# Substitutions in a nanobody designed against MtrR

The target was the HTH-type transcriptional regulator MtrR.

Target sequence: MDNENESREKLIICAKKEFMEKGFEKASLRAICSAAGLTTGAIYFFFKDKNGLFGAVVDEPLQRLINAIEQHFSEDMETDITEFQHTSGDHDEFAEMMISALYADRDAMLILLEKSSGSRYEGIVDRFVEMIEKHNMALANYYLAAFPDKCVNEYMLHWFSHVQINAFVHLLTHVEEKEDAVREIKPVMDMLVETWLKYVIE

Starting nanobody, numbered sequentially along the chain: EVQLQASGGGLVQAGGSLRLSCAASRSISTLDTMGWYRQAPGKQRELVASISISGITNYPDSVKGRFAISRDNAENTVYLQMNSLKPEDTAVYYCNTENILRDEFWGQGTQVTVSS

The predicted pose of the binder on its target:
């Protein structure tokens, strides 16, 4: 029993290295097993297939990111939109929560976000952008209820939605240490929050 | 893997109301899209209501203004309030969820019968 857990964990550790180096498509199951001292049958036994093994590397980071975004969306919908831009403490808390989720296992998160081509996780960043865009549209419409003469600039809303998620992805790839990432994301978030209403609502 | 259980169906007279519930076996994320579909005998399954992660709802014209979808994340439950029911609303109603990976999970249906 404990030997099976050790074998499973060895495969995950070795898979993580292979996926980071080669990406999902080019990663070799044979190379992973050889590095772990196990047969390819062990991968099929524990994980079913290559996507199952990839999932074992990235599913926990994925769930952490989902939880952080979900908490943020809930807090946004409870906040008065006119106060939204003036509450810098709330944006710092979200940024720290996102950074904590991203950096809890930075390598696994990078594999999920940048090394998943060909897997069932392919396009996950675009899926997050879609969800953020829907949320931003809901926020914009809530704001517009108080200002019936204004409308949404849909291109700018779309553009900001991409920038929001990709700012964190870019940070993750360029800043290795969590403490540095927390410091560097703050001016990015300040800029986005301060300009969002100015350019999305016209 | 999520198991969905739909309930609240039954027999009701035209003009009446029913509230369907769809309970999830474990926590469901607000990032999951939730929906209700219906299927009458011999017909294709059709969307009746959906609710996005941000609470944006969508309804076909056939039920718009009469049906309302809502979600209760604390209870891991999605509701469909059906008002002003018509005999053509008679069908088996199914709830579903789709996660961020676009995996779909379907509940077993609950029968709604609207008598004239």
């Amino acid at each position: 029993m404990d030997n099976e857990n050790e074998s499973r964990e060895k495969l995950i550790i070795c898979a993580k290295k292979e996926f980071m180096e080669k990406g999902f498509e080019k990663a070799s199951l044979r190379a992973i097993c050889s590095a772990a001292g196990l047969t390819t049958g062990a991968i099929y036994f524990f994980f079913k297939d290559k996507n199952g093994l990839f999932g074992a590397v990235v599913d926990e980071p994925l769930q952490r990111l989902i939880n952080a975004i979900e908490q943020h969306f809930s807090e946004d919908m409870e906040t008065d939109i006119t106060e939204f831009q003036h509450t810098s403490g709330d944006h710092d808390e979200f940024a720290e929560m996102m950074i904590s989720a991203l950096y809890a296992d930075r390598d696994a998160m990078l594999i999920l976000l940048e090394k998943s081509s060909g897997s069932r996780y392919e396009g996950i960043v675009d899926r997050f952008v879609e969800m953020i865009e829907k949320h931003n549209m809901a926020l914009a419409n809530y704001y517009l209820a108080a200002f019936p003469d204004k409308c949404v600039n849909e291109y700018m809303l779309h553009w900001f939605s991409h920038v929001q998620i990709n700012a964190f992805v870019h940070l993750l790839t360029h800043v290795e240490e969590k403490e540095d990432a927390v410091r560097e994301i703050k001016p990015v978030m300040d800029m986005l929050v301060e300009t969002w209403l100015k350019y999305v609502i016209e | 893997e999520v198991q969905l259980q739909a309930s609240g169906g039954g027999l009701v007279q035209a003009g009446g109301s029913l509230r369907l519930s769809c309970a999830a076996s474990r926590s469901i994320s607000t990032l999951d899209t939730m929906g209700w579909y219906r299927q009458a005998p011999g017909k294709q399954r059709e969307l009746v209501a959906s609710i996005s992660i941000s609470g944006i709802t969508n309804y076909p014209d056939s039920v718009k203004g009469r049906f309302a979808i809502s979600r209760d994340n604390a209870e891991n439950t999605v509701y469909l309030q059906m008002n002003s029911l018509k005999p053509e609303d008679t069908a088996v109603y199914y709830c579903n969820t789709e996660n961020i990976l676009r995996d779909e999970f379907w509940g077993q249906g609950t029968q709604v019968t609207v008598s004239s």

All structures and changes in binding described here were predicted by a computational model, and none was measured.

## Contacts across the binding loops

The binder substitution G55Y, in CDR2, was strongly favored by the calculation. The starting design could not be placed reliably on the target, whereas the mutant took up a defined position. Y55 itself made no lasting contact, so the contacts did not explain the gain, although replacing a flexible glycine may have restrained the loop. This mutant became the reference.

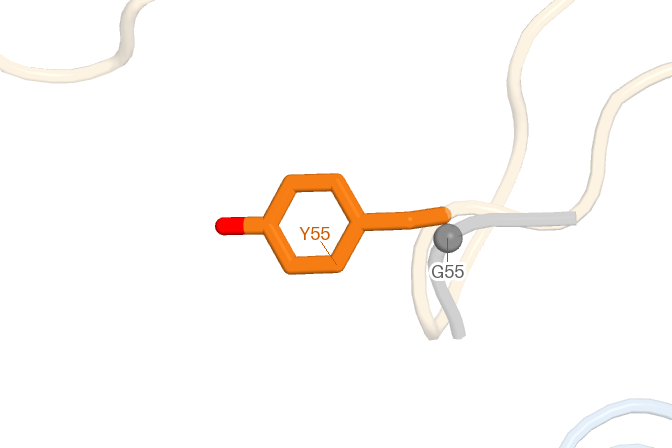
Binder G55Y, with the old side chain in gray and the new in orange; target residues, blue in close-ups, are too distant to be drawn here. Only one of the repeated predictions is pictured each time, with dashes for its possible hydrogen bonds; the description keeps to bonds found in a majority of the models.

Combining L31F in CDR1 with N58D in CDR2 gave a poorer predicted binder. In the reference, L31 lay against target I66, I69, E70, F73 and M131, a mostly hydrophobic helical surface. F31 stayed on this patch but exchanged target I66 for F128, suggesting that the ring sat differently. Binder position 58 had no consistent contact in either form, and the two effects could not be separated.

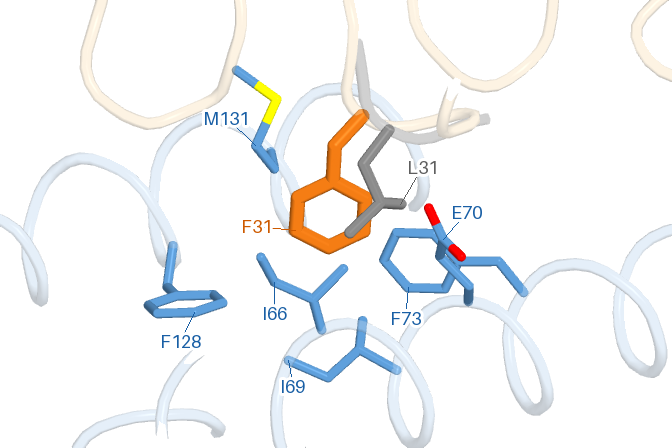
Binder L31F with target I66, I69, E70, F73, F128 and M131.

With S54E in CDR2 and R102K in CDR3, the modelled interaction got weaker. Binder S54 had touched target M77 and hydrogen-bonded to H135, while E54 lay against F73, M131 and K134 without that bond. Binder R102 had rested on target R127 and formed a salt bridge with E130. K102 lost both but remained near the positive charge of R127. Either lost polar interaction could have contributed.

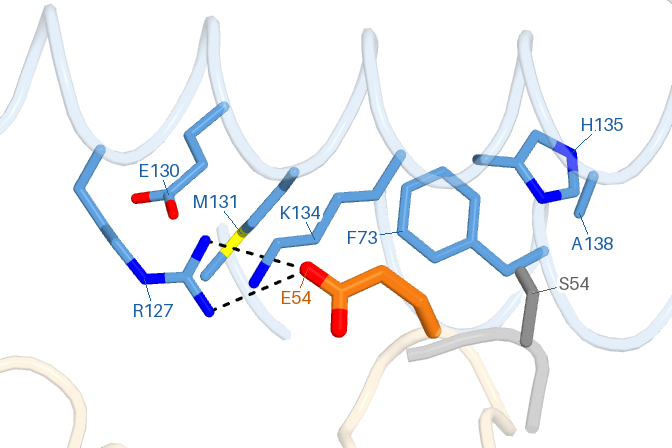
Binder S54E with target F73, R127, E130, M131, K134, H135 and A138.

T30S in CDR1 together with N99D in CDR3 was predicted to be severely damaging. Binder T30 had made a backbone hydrogen bond to target E70, and S30 still touched and hydrogen-bonded to that residue. Binder N99 had only grazed target R127, and D99 had no regular partner. These small differences did not account for so large a loss.

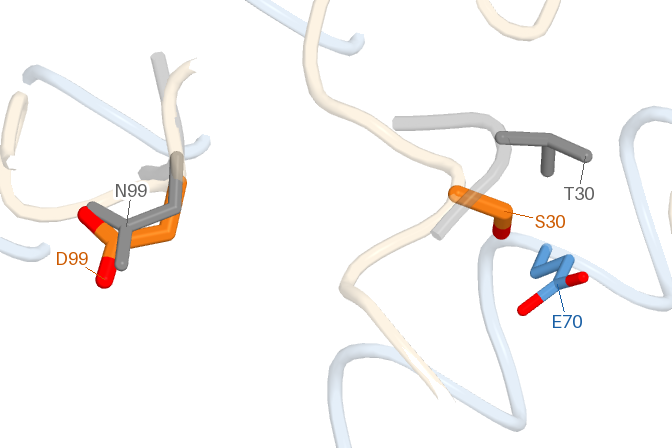
Binder T30S and N99D with target E70.

## The leucines of CDR1 and CDR3

The mutant carrying L31F and the CDR3 substitution L101I was heavily disfavored by the calculation. F31 left the hydrophobic patch. Binder L101 had contacted target L62 and Y121, but I101 kept only Y121, perhaps because a side chain branched nearer the backbone reached less far. The nanobody shifted, bringing its T30, I53 and S54 against target Q63, E70 and H135, respectively. Hydrogen bonds from binder S29 and T30 to target E70, and from binder S54 to target H135, were lost.

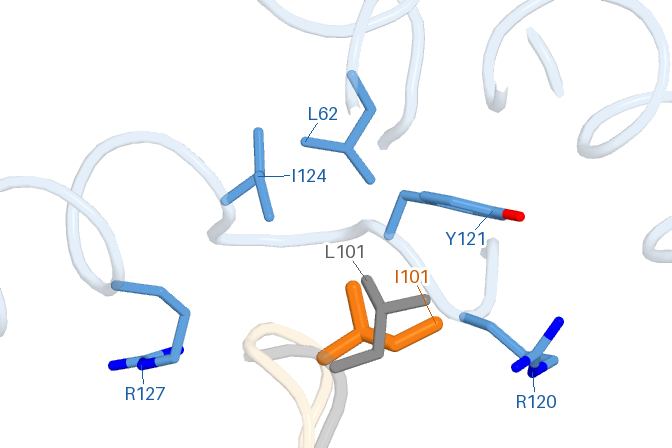
Binder L101I with target L62, R120, Y121, I124 and R127.

Pairing L31I with D103M in CDR3 was expected to hurt greatly. No dependable binding position emerged. The mutant reshaped the side chain that had rested on the target patch around I66 and F73, and removed the charge through which binder D103 had formed a salt bridge with target R120. Neither change could be singled out as the cause.

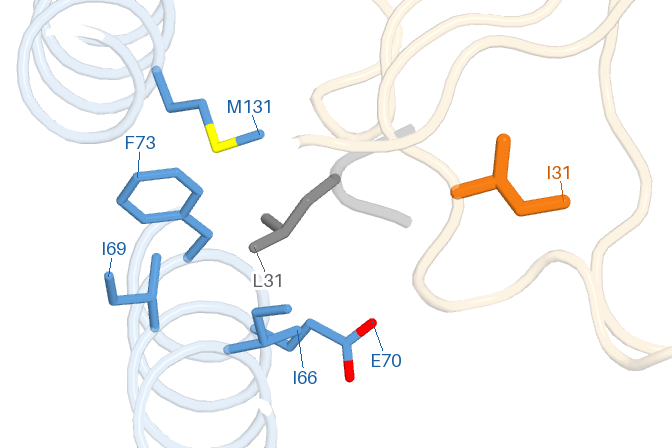
Binder L31I laid onto the earlier design's pose, with target I66, I69, E70, F73 and M131.

L31F alone produced a poorer predicted binder. F31 made no sustained contact, and the nanobody moved. Binder S29 hydrogen-bonded to target N67 instead of E70, and binder I53 and S54 met target E70 and H135. The backbone bond from binder T30 to target E70 was lost, as was the contact of binder L101 with target L62. The ring probably fitted less readily than leucine, and the milder loss here suggested that L101I had added to the earlier damage.

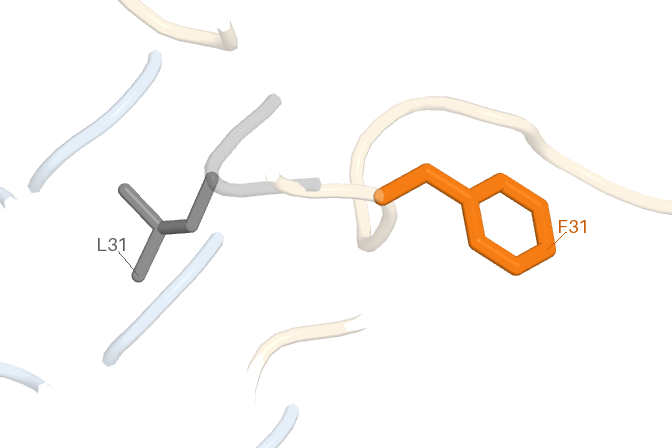
Binder L31F with the old binder laid onto the new pose and no target residue near enough to be drawn.

L101V on its own made the modelled interaction much weaker. The nanobody no longer had a reliable placement. Valine is hydrophobic but shorter than leucine, and may have been unable to span target L62 and Y121, as with isoleucine before it.

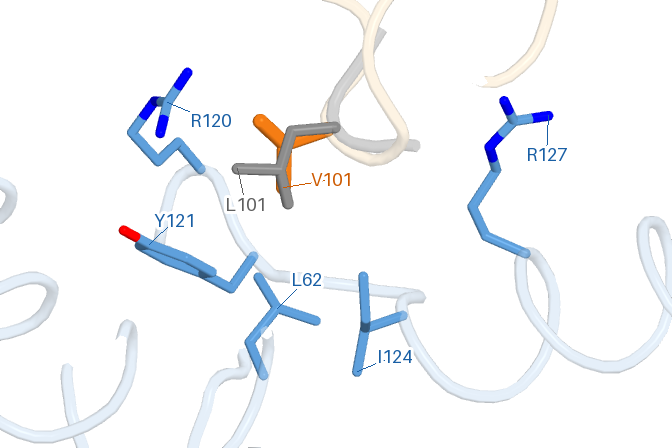
Binder L101V with target L62, R120, Y121, I124 and R127.

## The polar edge of CDR1 and the CDR2 face

The CDR1 substitution S29V was predicted to be damaging. Valine lacks the hydroxyl through which S29 had bonded to target E70, and it only brushed target D59 and Q63. In the shifted complex, binder T30 traded its backbone bond to target E70 for one to Q63 and lay against L62 and I66, while binder L31 lost target I66 and I69. The serine therefore appeared to help keep CDR1 aligned along the helix.

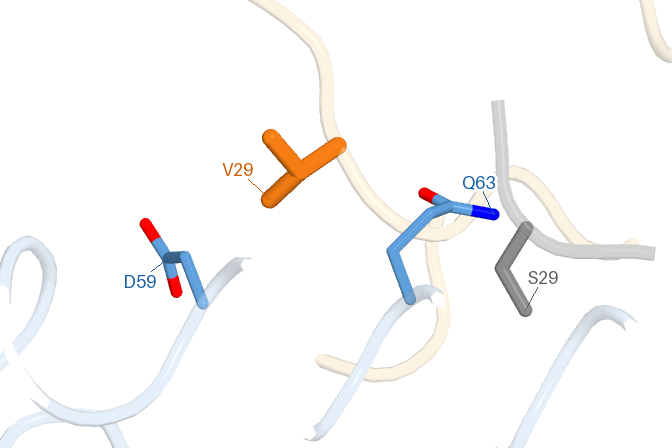
Binder S29V with target D59 and Q63, the old binder laid onto the new pose.

S54F with I100M in CDR3 yielded a far poorer predicted binder. F54 touched target F73, M77 and H135 but gave up the hydrogen bond to H135. Binder I100 had contacted target I124, R127, F128 and M131, with a backbone bond to R127. M100 preserved these except for I124, reaching I66 instead, and binder L31 lost target M131. The new hydrophobic contacts apparently did not compensate, though neither substitution was isolated.

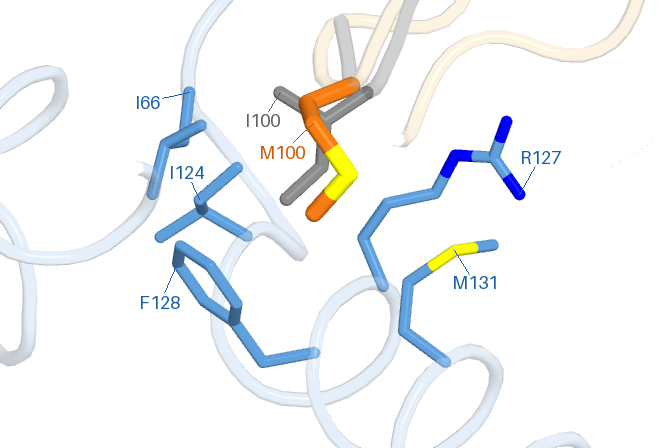
Binder I100M with target I66, I124, R127, F128 and M131.

The combination of S54R and L101V was disfavored by the calculation. R54 retained neither of the serine's partners, target M77 and H135, and V101 kept target Y121 but not L62. Binder Y55, however, now lay against target M77 and A138. Those contacts may explain why the loss was smaller than with L101V alone.

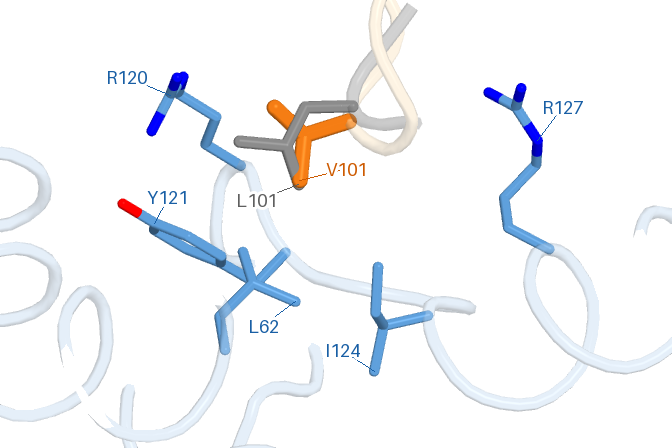
Binder L101V with target L62, R120, Y121, I124 and R127.

Introducing S29N and S54K was expected to hurt. N29 hydrogen-bonded to target Q63 and touched I66 in place of the bond to E70, so a polar side chain did not by itself preserve the serine's role. K54, like R54, found no stable partner. Binder T30 gained contact with target E70 and binder Y55 with target M77, while binder I53 lost target M131.

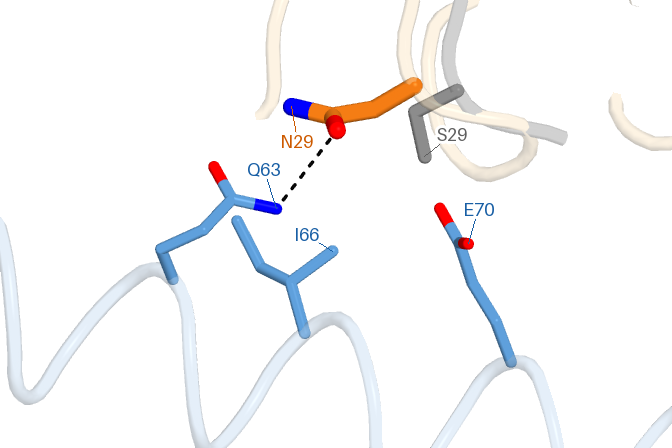
Binder S29N with target Q63, I66 and E70.

D32N in CDR1 together with S52I in CDR2 was predicted to be advantageous. Binder position 32 had no persistent contact before or after. S52 had only skimmed target K134, whereas I52 lay against target M131, a suitable nonpolar partner. Binder Y55 settled against target M77 and A138 and hydrogen-bonded to H135. Meanwhile, binder S54 lost its bond to target H135, and binder L31 and I100 lost target M131. A closer fit of CDR2 was a plausible explanation, but removing the charge at position 32 may also have mattered. Both substitutions were carried into the new reference.

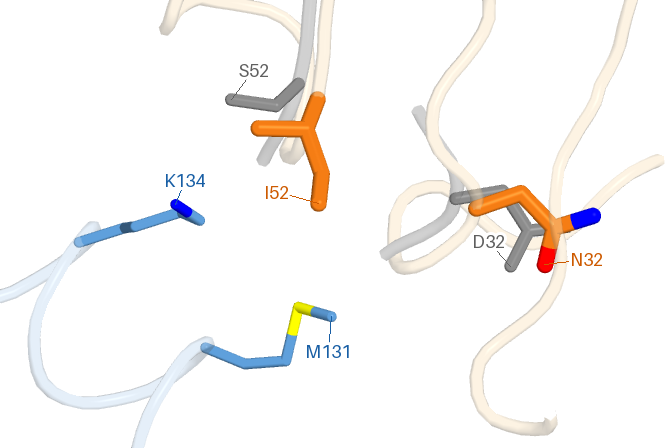
Binder S52I and D32N with target M131 and K134.

## The target surface around F73 and M77

L31D was expected to hurt severely relative to the new reference. Binder L31 had rested on target I66, I69 and F73, and the mutant could not be positioned with confidence. Aspartate presumably suited this site poorly, placing a short, negatively charged side chain against a nonpolar patch beside the acidic target E70.

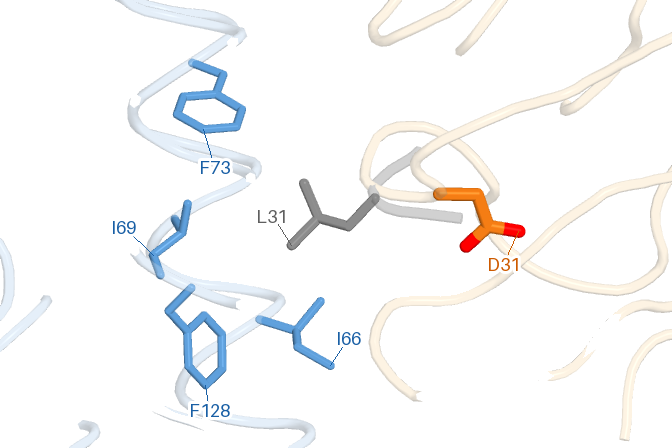
Binder L31D with target I66, I69, F73 and F128.

With L31Y and Y55R, the modelled interaction got far weaker. Again, no trustworthy complex was obtained. Y31 put a bulky ring where leucine had met target I66, I69 and F73. R55 replaced the tyrosine that had lain against target M77 and A138 and bonded to H135. Either change could have disrupted the fit, and the reference was retained.

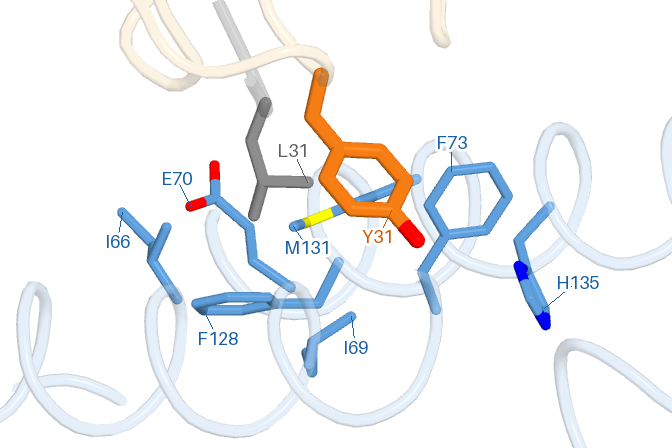
Binder L31Y with target I66, I69, E70, F73, F128, M131 and H135.

## The interface as a whole

The best design carried G55Y, D32N and S52I. It was a far better predicted binder than the starting nanobody, although confidence in its interface was only moderate.

Final sequence: EVQLQASGGGLVQAGGSLRLSCAASRSISTLNTMGWYRQAPGKQRELVASIIISYITNYPDSVKGRFAISRDNAENTVYLQMNSLKPEDTAVYYCNTENILRDEFWGQGTQVTVSS

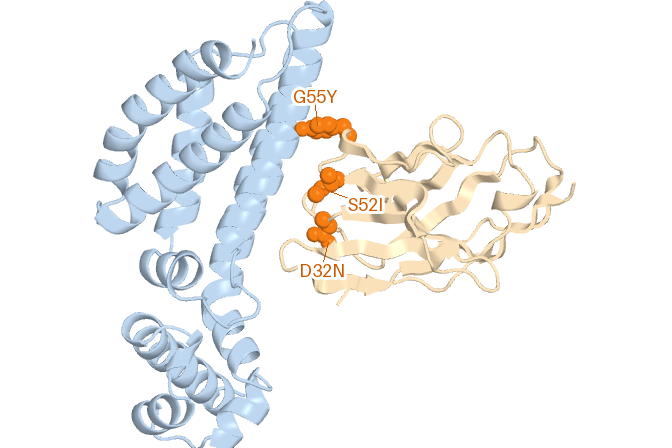
The final complex, with the target in pale blue, the binder in pale orange and side chains that differ from the start as orange spheres.

The predictions favored aliphatic side chains of particular shapes against the target's hydrophobic surface. These were binder L31 against target I66, I69 and F73, binder L101 between target L62 and Y121, and binder I100 against target I124, R127 and F128. In CDR2, binder I52 met target M131, binder I53 met target F73, and binder I56 met target K134 and A138. Binder Y55 supplied both a ring for target M77 and A138 and a hydrogen bond to H135.

Around these, the favored design had the small hydroxyl-bearing S29 and T30 bonded to target E70. Its R102 and D103 formed salt bridges with target E130 and R120, respectively. Support for T30, I52, I100, R102 and D103 came only from paired substitutions, and binder I53 and I56 were never varied.

The calculation argued most directly against phenylalanine or aspartate at binder position 31 and valine at positions 29 and 101. Large or charged residues at position 54 appeared only in disfavored mutants, though always beside another change. Overall, the predictions favored keeping both leucines and the surrounding polar contacts, with a largely hydrophobic CDR2 that included tyrosine at position 55.